Substitutions in a minibinder against a Paramecium EF-hand domain-containing protein

The target is an EF-hand domain-containing protein from Paramecium, with the sequence: MGCGAQKNSACLNEKLRAKALEIFRRIDINNSGSIDKDETQKFWKTNFAKVNTQALFNAVDFDKSGQISEDEWMAFWEIVKKSGYTDKEISEELDNLMEGKAWVQFRKVDEFVKRDQQRKNSQVQQIVKQNSKRKSLVQQQQSFHQE

The starting minibinder is: QSYREEFEELIEELSELAFSEFDREFIRLATEDFREAERQGDEEEMRILIEFVREYLERRRRQ

Folding the sequences together gives this model.
Amino acid sequence: MGCGAQKNSACLNEKLRAKALEIFRRIDINNSGSIDKDETQKFWKTNFAKVNTQALFNAVDFDKSGQISEDEWMAFWEIVKKSGYTDKEISEELDNLMEGKAWVQFRKVDEFVKRDQQRKNSQVQQIVKQNSKRKSLVQQQQSFHQE
Amino acid sequence: QSYREEFEELIEELSELAFSEFDREFIRLATEDFREAERQGDEEEMRILIEFVREYLERRRRQ
Repeated sequence: MGCGAQKNSACLNEKLRAKALEIFRRIDINNSGSIDKDETQKFWKTNFAKVNTQALFNAVDFDKSGQISEDEWMAFWEIVKKSGYTDKEISEELDNLMEGKAWVQFRKVDEFVKRDQQRKNSQVQQIVKQNSKRKSLVQQQQSFHQE
Repeated sequence: QSYREEFEELIEELSELAFSEFDREFIRLATEDFREAERQGDEEEMRILIEFVREYLERRRRQ
């Protein structure tokens, strides 16, 4: 089973996935399925909005496109888990974001991503791909039931 | 003791733990805001900034 299985202790559980997704959807105010820096700066209500946005994009915008897809956002939180942060630590940081607190860079994640960039088979890209498959399956189920 | 001394003590420790340019930019902005609050005599804002930096520092220590 890949990182989509909730029984794997190295993967995010569904409660944490839901919390992370809720934050993404709050930032994505136009519901486009991706976020840019302008939308993200509006998420914070302080003059720290710019530095928080820059730190978030530096950490999450893996391809440096200037946009973060939902798949990249969810992949980031999977990487936080794979980097050795506990469910409690992740939950606390998600709560901090929901409360509008600063983005504090995850040191172990920065190290993980840098090491991954040296590999032939990117783990970051595989995690993004797995999240895309999960999203498609959920959307199919929801569309079927909405008829 | 004083709000300035408390703030400077927190900033000193955060500066020692900073590993990224974003930590350093946070420090710069918080310091600018604190000095403006001092100029205005806004003690409530000074207390808010002290707690804001304290929370950032605690999270930086853990991560």

Every structure and binding outcome described here is a computational prediction, and none has been measured experimentally.

(1) The first design changes binder phenylalanine 19 to arginine and tyrosine 56 to phenylalanine. Loop residue Phe19 lies against target Gln105 and Arg107, and Tyr56, in helix 3, against target Ala102 and Val104. The result is a large predicted loss, with no reliable placement of the binder. Arginine may be repelled by target Arg107, although the missing hydroxyl at position 56 could also matter.

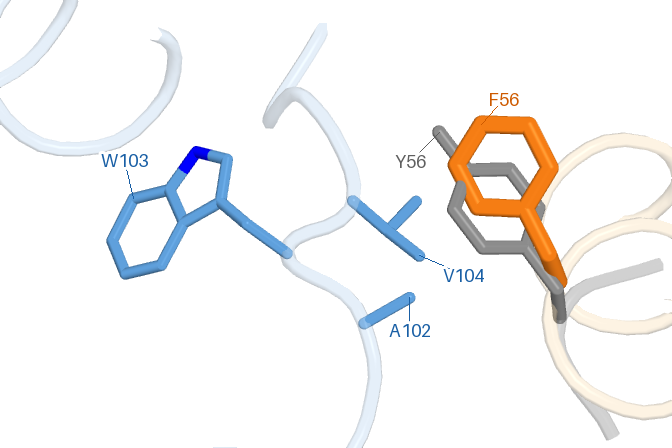
Tyrosine 56 to phenylalanine near target Ala102, Trp103 and Val104, with the old side chain gray, the new one orange and target residues blue. Only one of the repeated predictions is pictured each time, with dashes for its possible hydrogen bonds; the description keeps to bonds found in a majority of the models.

(2) The starting sequence remains the parent, and now phenylalanine 22 goes to leucine and glutamine 63 to histidine. From helix 2, Phe22 covers target Val51, Gln54, Ala55, Asn58 and Gln105. The terminal Gln63 touches target Tyr85 and Phe106 and hydrogen-bonds to Glu93. Predicted affinity is much lower. Leu22 reaches only Asn58 and Gln105, while His63 keeps the bond but trades both aromatic neighbors for target Val104. Reduced packing at either site could be responsible.

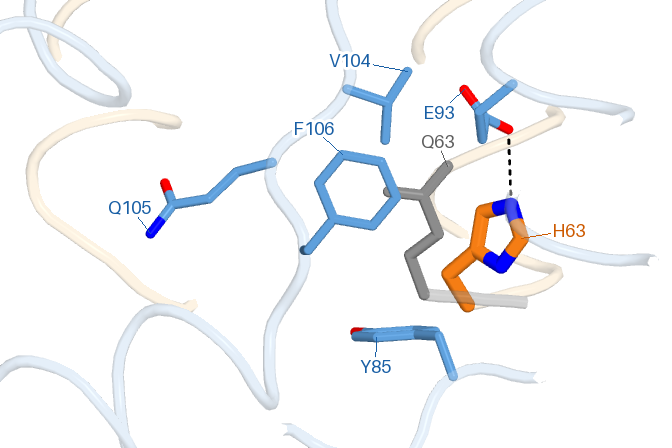
Glutamine 63 to histidine beside target Tyr85, Glu93, Val104 and Phe106.

(3) This design substitutes phenylalanine 19 to glycine and arginine 62 to aspartate. Phe19 rests on target Gln105 and Arg107, whereas Arg62, in helix 3, only grazes target Glu92 and Glu93. The pair is predicted to be severely damaging, and the binding arrangement becomes uncertain. Glycine removes the ring and may loosen the loop, while aspartate brings negative charge toward two glutamates.

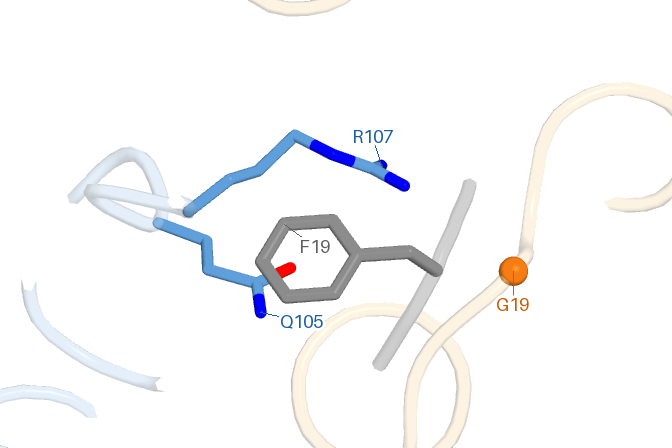
Phenylalanine 19 to glycine, with target Gln105 and Arg107.

(4) Phenylalanine 52 to tyrosine is combined with glutamine 63 to glutamate. In the parent sequence, Phe52 of helix 3 meets target Phe48, and Gln63 contacts target Tyr85, Glu93 and Phe106. A large predicted loss follows, leaving no dependable model of the complex. Glutamate cannot donate a side-chain hydrogen bond and would likely repel Glu93, though the added hydroxyl at position 52 may contribute.

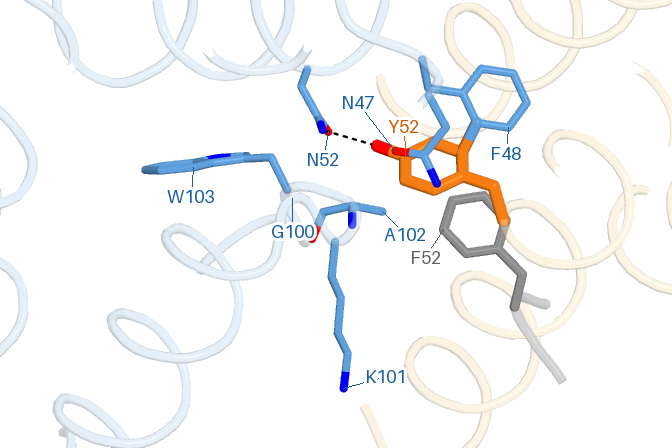
Phenylalanine 52 to tyrosine near target Phe48, Lys101, Ala102 and Trp103.

(5) Here glutamate 25 to phenylalanine accompanies glutamine 63 to histidine. Glu25 lies in helix 2 against target Val51, and Gln63 has its bond to target Glu93. Together they are predicted to be very harmful, and the binder finds no convincing position. Both designs containing His63 fare poorly, which casts suspicion on it, but neither tests it alone.

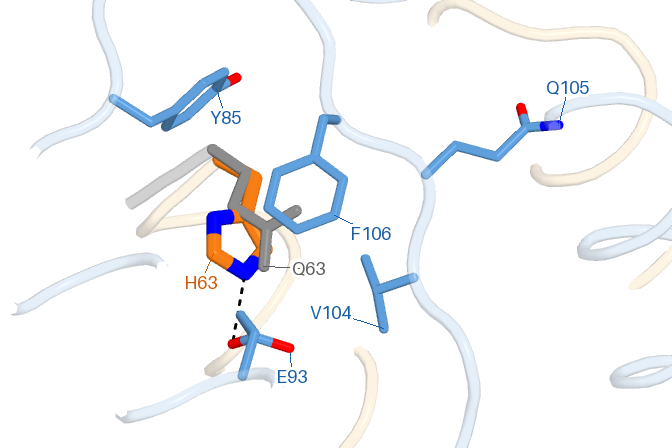
Glutamine 63 to histidine, with target Tyr85, Glu93, Gln105 and Phe106.

(6) The next substitutions are arginine 59 to tryptophan and glutamine 63 to phenylalanine. Arg59, in helix 3, forms a salt bridge with target Glu93, touches Asn96 and Val104, and hydrogen-bonds to the Ala102 backbone. Gln63 shares Glu93 as a partner. Predicted affinity is lower. Trp59 hydrogen-bonds to Glu93 and lies along target Trp103 to Phe106, while Phe63 contacts target Tyr85, Glu89, Glu93 and Phe106. The new packing apparently fails to repay the lost salt bridge at position 59 and the separation of binder Phe22 and Glu25 from target Val51.

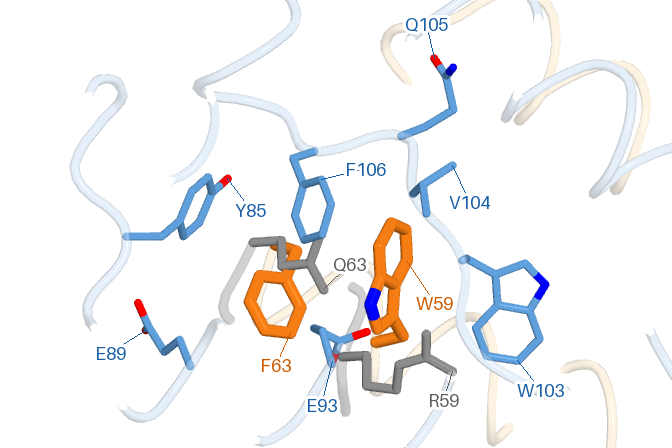
Arginine 59 to tryptophan and glutamine 63 to phenylalanine, with target Tyr85, Glu93, Trp103 and Phe106.

(7) Leucine 17 to valine is paired with phenylalanine 19 to tyrosine. Leu17, in helix 1, only brushes target Arg107, while Phe19 lies against both Arg107 and Gln105. This design brings a predicted gain and becomes the parent sequence. Val17 stays peripheral, but Tyr19 keeps the packing against Arg107 and adds hydrogen bonds to that residue's backbone and to target Asp110. Binder Gln63 also gains bonds to the backbone of target Val104 and Arg107. A ring that can both pack and hydrogen-bond is the likelier cause, although the substitutions are not tested separately.

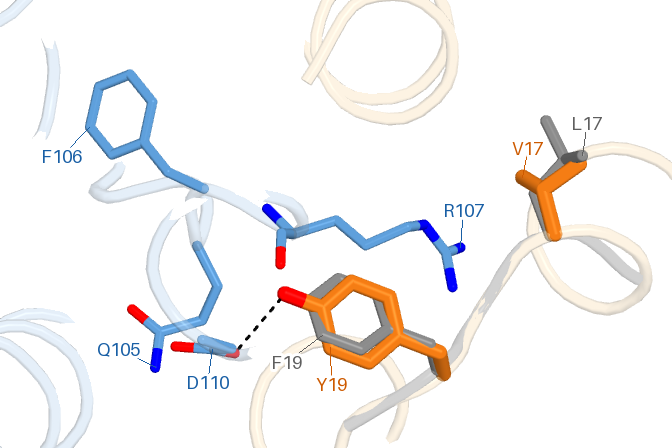
Phenylalanine 19 to tyrosine and leucine 17 to valine near target Gln105, Arg107 and Asp110.

(8) With Val17 and Tyr19 carried forward, leucine 29 goes to isoleucine and arginine 59 to serine. Leu29, in helix 2, contacts target Phe48 and Val51, and Arg59 links target Glu93 to the Ala102 backbone. Predicted affinity falls sharply, and no trustworthy complex emerges. Serine is uncharged and probably too short to make that link, while the branching of isoleucine may also disturb the helix.

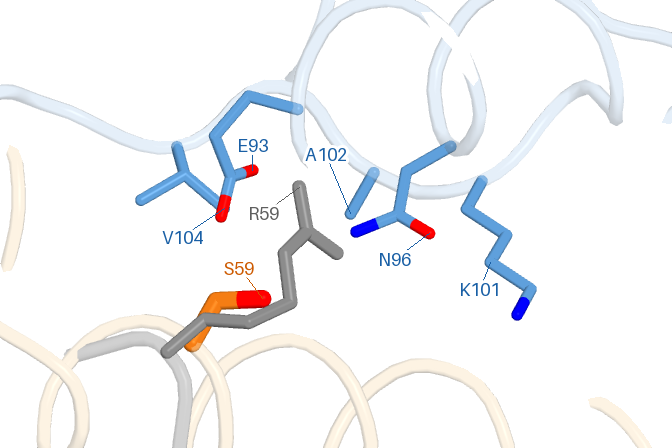
Arginine 59 to serine among target Glu93, Asn96, Ala102 and Val104.

(9) This design makes two helix 2 substitutions, phenylalanine 22 to tyrosine and aspartate 33 to glutamate. Phe22 spans target Val51, Gln54, Ala55, Asn58 and Gln105, and Asp33 hydrogen-bonds to target Asn47. The pair is predicted to be tolerated, with essentially no change, and is not retained. Tyr22 keeps the same neighbors, and Glu33 preserves the bond while also touching target Phe48. Elsewhere, binder Ser20 gains a bond to Gln105 and Tyr19 loses one to the target Arg107 backbone. Keeping the ring and the acid plausibly explains the even result.

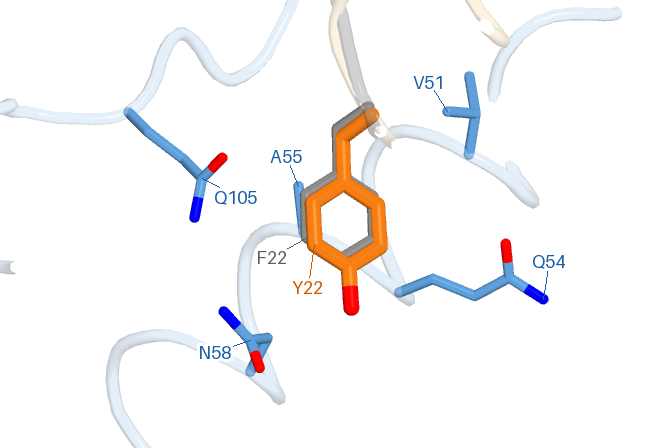
Phenylalanine 22 to tyrosine against target Val51, Gln54, Ala55, Asn58 and Gln105.

(10) In helix 3, phenylalanine 52 goes to histidine and glutamate 55 to aspartate. Phe52 touches target Phe48, while Glu55, in the current parent sequence, has only marginal contact with target Lys101. The combination is predicted to be advantageous, and it is adopted as the parent. Asp55 forms a salt bridge with Lys101, and His52 makes no persistent target contact. The shorter acid may position its charge better, though an indirect benefit from histidine cannot be excluded.

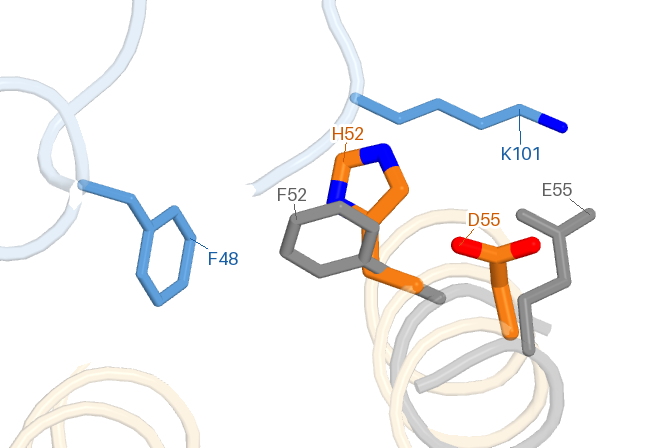
Glutamate 55 to aspartate and phenylalanine 52 to histidine, with target Phe48 and Lys101.

(11) The updated parent receives tyrosine 19 to histidine and arginine 60 to alanine. Tyr19 bonds to target Asp110 and the Arg107 backbone. Arg60, in helix 3, touches target Val104 and bonds to the Gln105 backbone, despite lying near the like-charged Arg107. There is a large predicted loss. His19 still meets Arg107 but makes neither bond, and Ala60 scarcely reaches Val104. Both side chains seem too short for the original hydrogen bonds, and any relief of repulsion does not compensate.

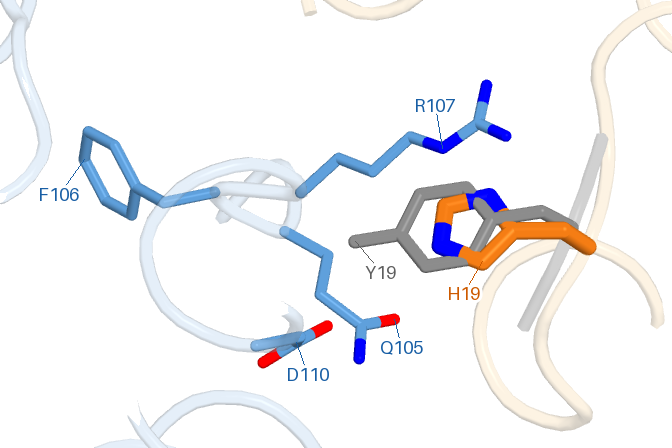
Tyrosine 19 to histidine near target Gln105, Arg107 and Asp110.

(12) Serine 20 to tryptophan is tested with phenylalanine 26 to methionine. Loop residue Ser20 hardly contacts target Gln105, and Phe26, in helix 2, lies against target Phe48. The design is predicted to be strongly damaging. Met26 still touches Phe48, and Trp20 spreads across target Gln105, Arg107 and Asp110, but binder Tyr19 loses its packing and both hydrogen bonds. The bulky neighbor probably displaces it, and losing the ring at position 26 may add to the cost.

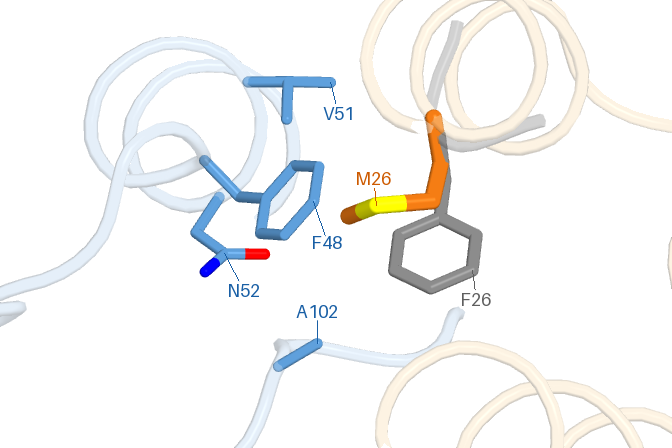
Phenylalanine 26 to methionine beside target Phe48, Val51 and Ala102.

(13) Next come tyrosine 19 to aspartate and arginine 60 to histidine. Tyr19 engages target Arg107 and Asp110, and Arg60 engages target Val104 and the Gln105 backbone. Predicted affinity is far lower. Asp19 gains a salt bridge to Arg107 but gives up the tyrosine's packing and bonds, while His60 only skims Val104 and Arg107. As in design 11, binder Gln63 loses its bond to the Val104 backbone. One favorable charge pair appears insufficient to replace this network.

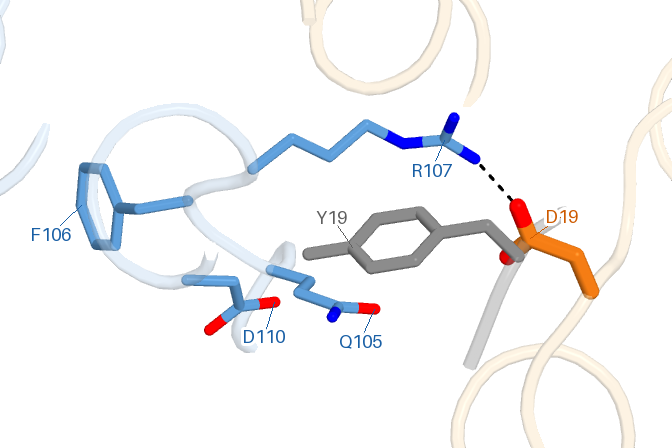
Tyrosine 19 to aspartate, with target Gln105, Arg107 and Asp110.

(14) This design combines serine 20 to tyrosine with leucine 29 to histidine. Ser20 sits at the fringe of target Gln105, and Leu29 rests against target Phe48 and Val51. The outcome is a large predicted loss. Tyr20 covers target Gln105, Arg107 and Asp110 and bonds to the last, while binder Tyr19 loses both its hydrogen bonds, again suggesting competition. His29 keeps the leucine's neighbors and bonds to the target Asn47 backbone, but its polar ring may suit this hydrophobic patch poorly.

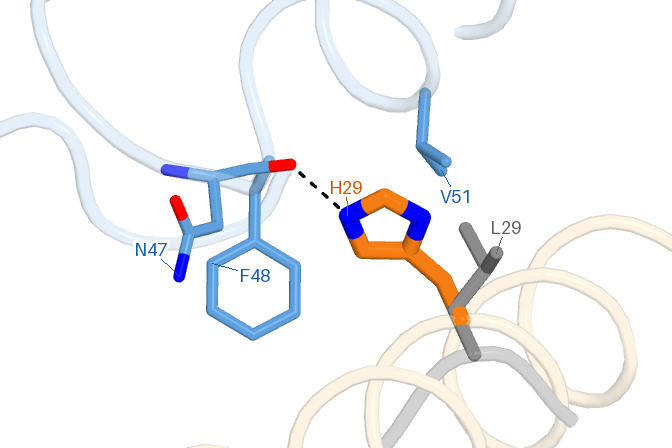
Leucine 29 to histidine near target Asn47, Phe48 and Val51.

(15) Along helix 2, glutamate 25 goes to arginine and alanine 30 to valine. Glu25 touches target Val51, and Ala30 touches target Phe48. These substitutions are predicted to be harmful. Both contacts survive, and Arg25 adds a hydrogen bond to target Gln54. However, binder Phe22 leaves Val51, and Gln63 loses its bonds to target Tyr85 and Val104. The larger side chains may shift the binder, although the local contacts offer no clear explanation.

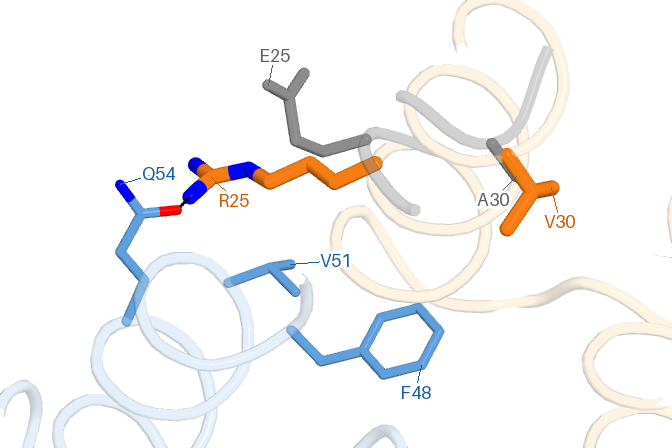
Glutamate 25 to arginine and alanine 30 to valine, with target Phe48, Val51 and Gln54.

(16) Alanine 30 to glycine is paired with arginine 59 to glutamate. Ala30 presents its methyl group to target Phe48, and Arg59 holds the salt bridge to target Glu93. Predicted affinity drops steeply, and the binder cannot be placed with confidence. The reversed charge probably repels Glu93, while glycine removes the methyl group and may weaken the helix.

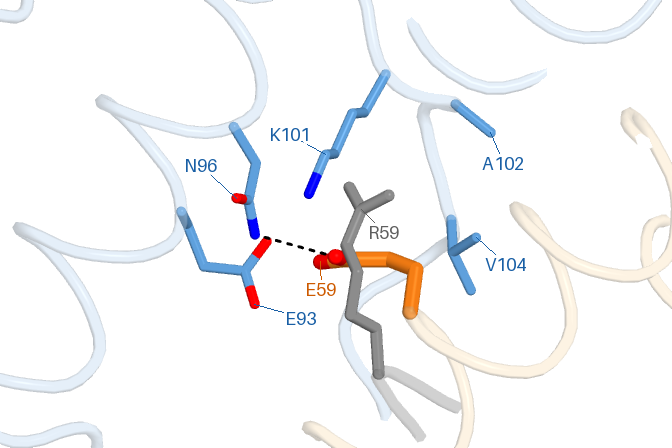
Arginine 59 to glutamate near target Glu93, Asn96, Ala102 and Val104.

The best sequence overall is design 10, which carries leucine 17 to valine, phenylalanine 19 to tyrosine, phenylalanine 52 to histidine and glutamate 55 to aspartate. Its interface is confidently modelled, and its predicted affinity is much higher than that of the starting minibinder.

Its sequence is: QSYREEFEELIEELSEVAYSEFDREFIRLATEDFREAERQGDEEEMRILIEHVRDYLERRRRQ

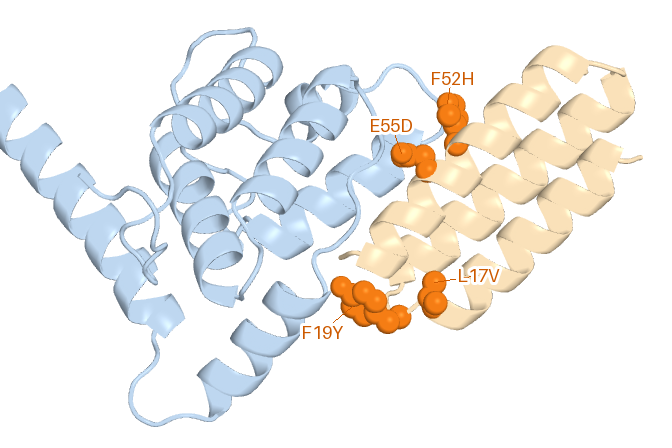
The final complex, with the target pale blue, the binder pale orange and the side chains that differ from the start as orange spheres.

The predictions favor a binder that covers the target's hydrophobic patch at Phe48 and Val51 and makes polar contacts with Glu93 and the stretch from Lys101 to Asp110. Because substitutions are always paired, the preferences at individual positions remain inferences. On the hydrophobic side, the favored binder has an aromatic ring at position 22, nonpolar Phe26, Leu29 and Leu49, and a small Ala30, with an acid at position 33 bonding to target Asn47.

On the polar side, the models prefer binder Tyr19 for target Arg107 and Asp110, Asp55 for target Lys101, and Arg59 and Arg62 for target Glu93. Binder Tyr56 covers target Ala102 and Val104, while Arg60 and Gln63 bond to the adjoining target backbone. The predictions disfavor designs that shorten the side chain at position 19, crowd it with a large residue at position 20, bring acids toward target Glu93, or replace Arg59, Arg60 or Gln63. Added contacts appear to be worth little when they displace these interactions.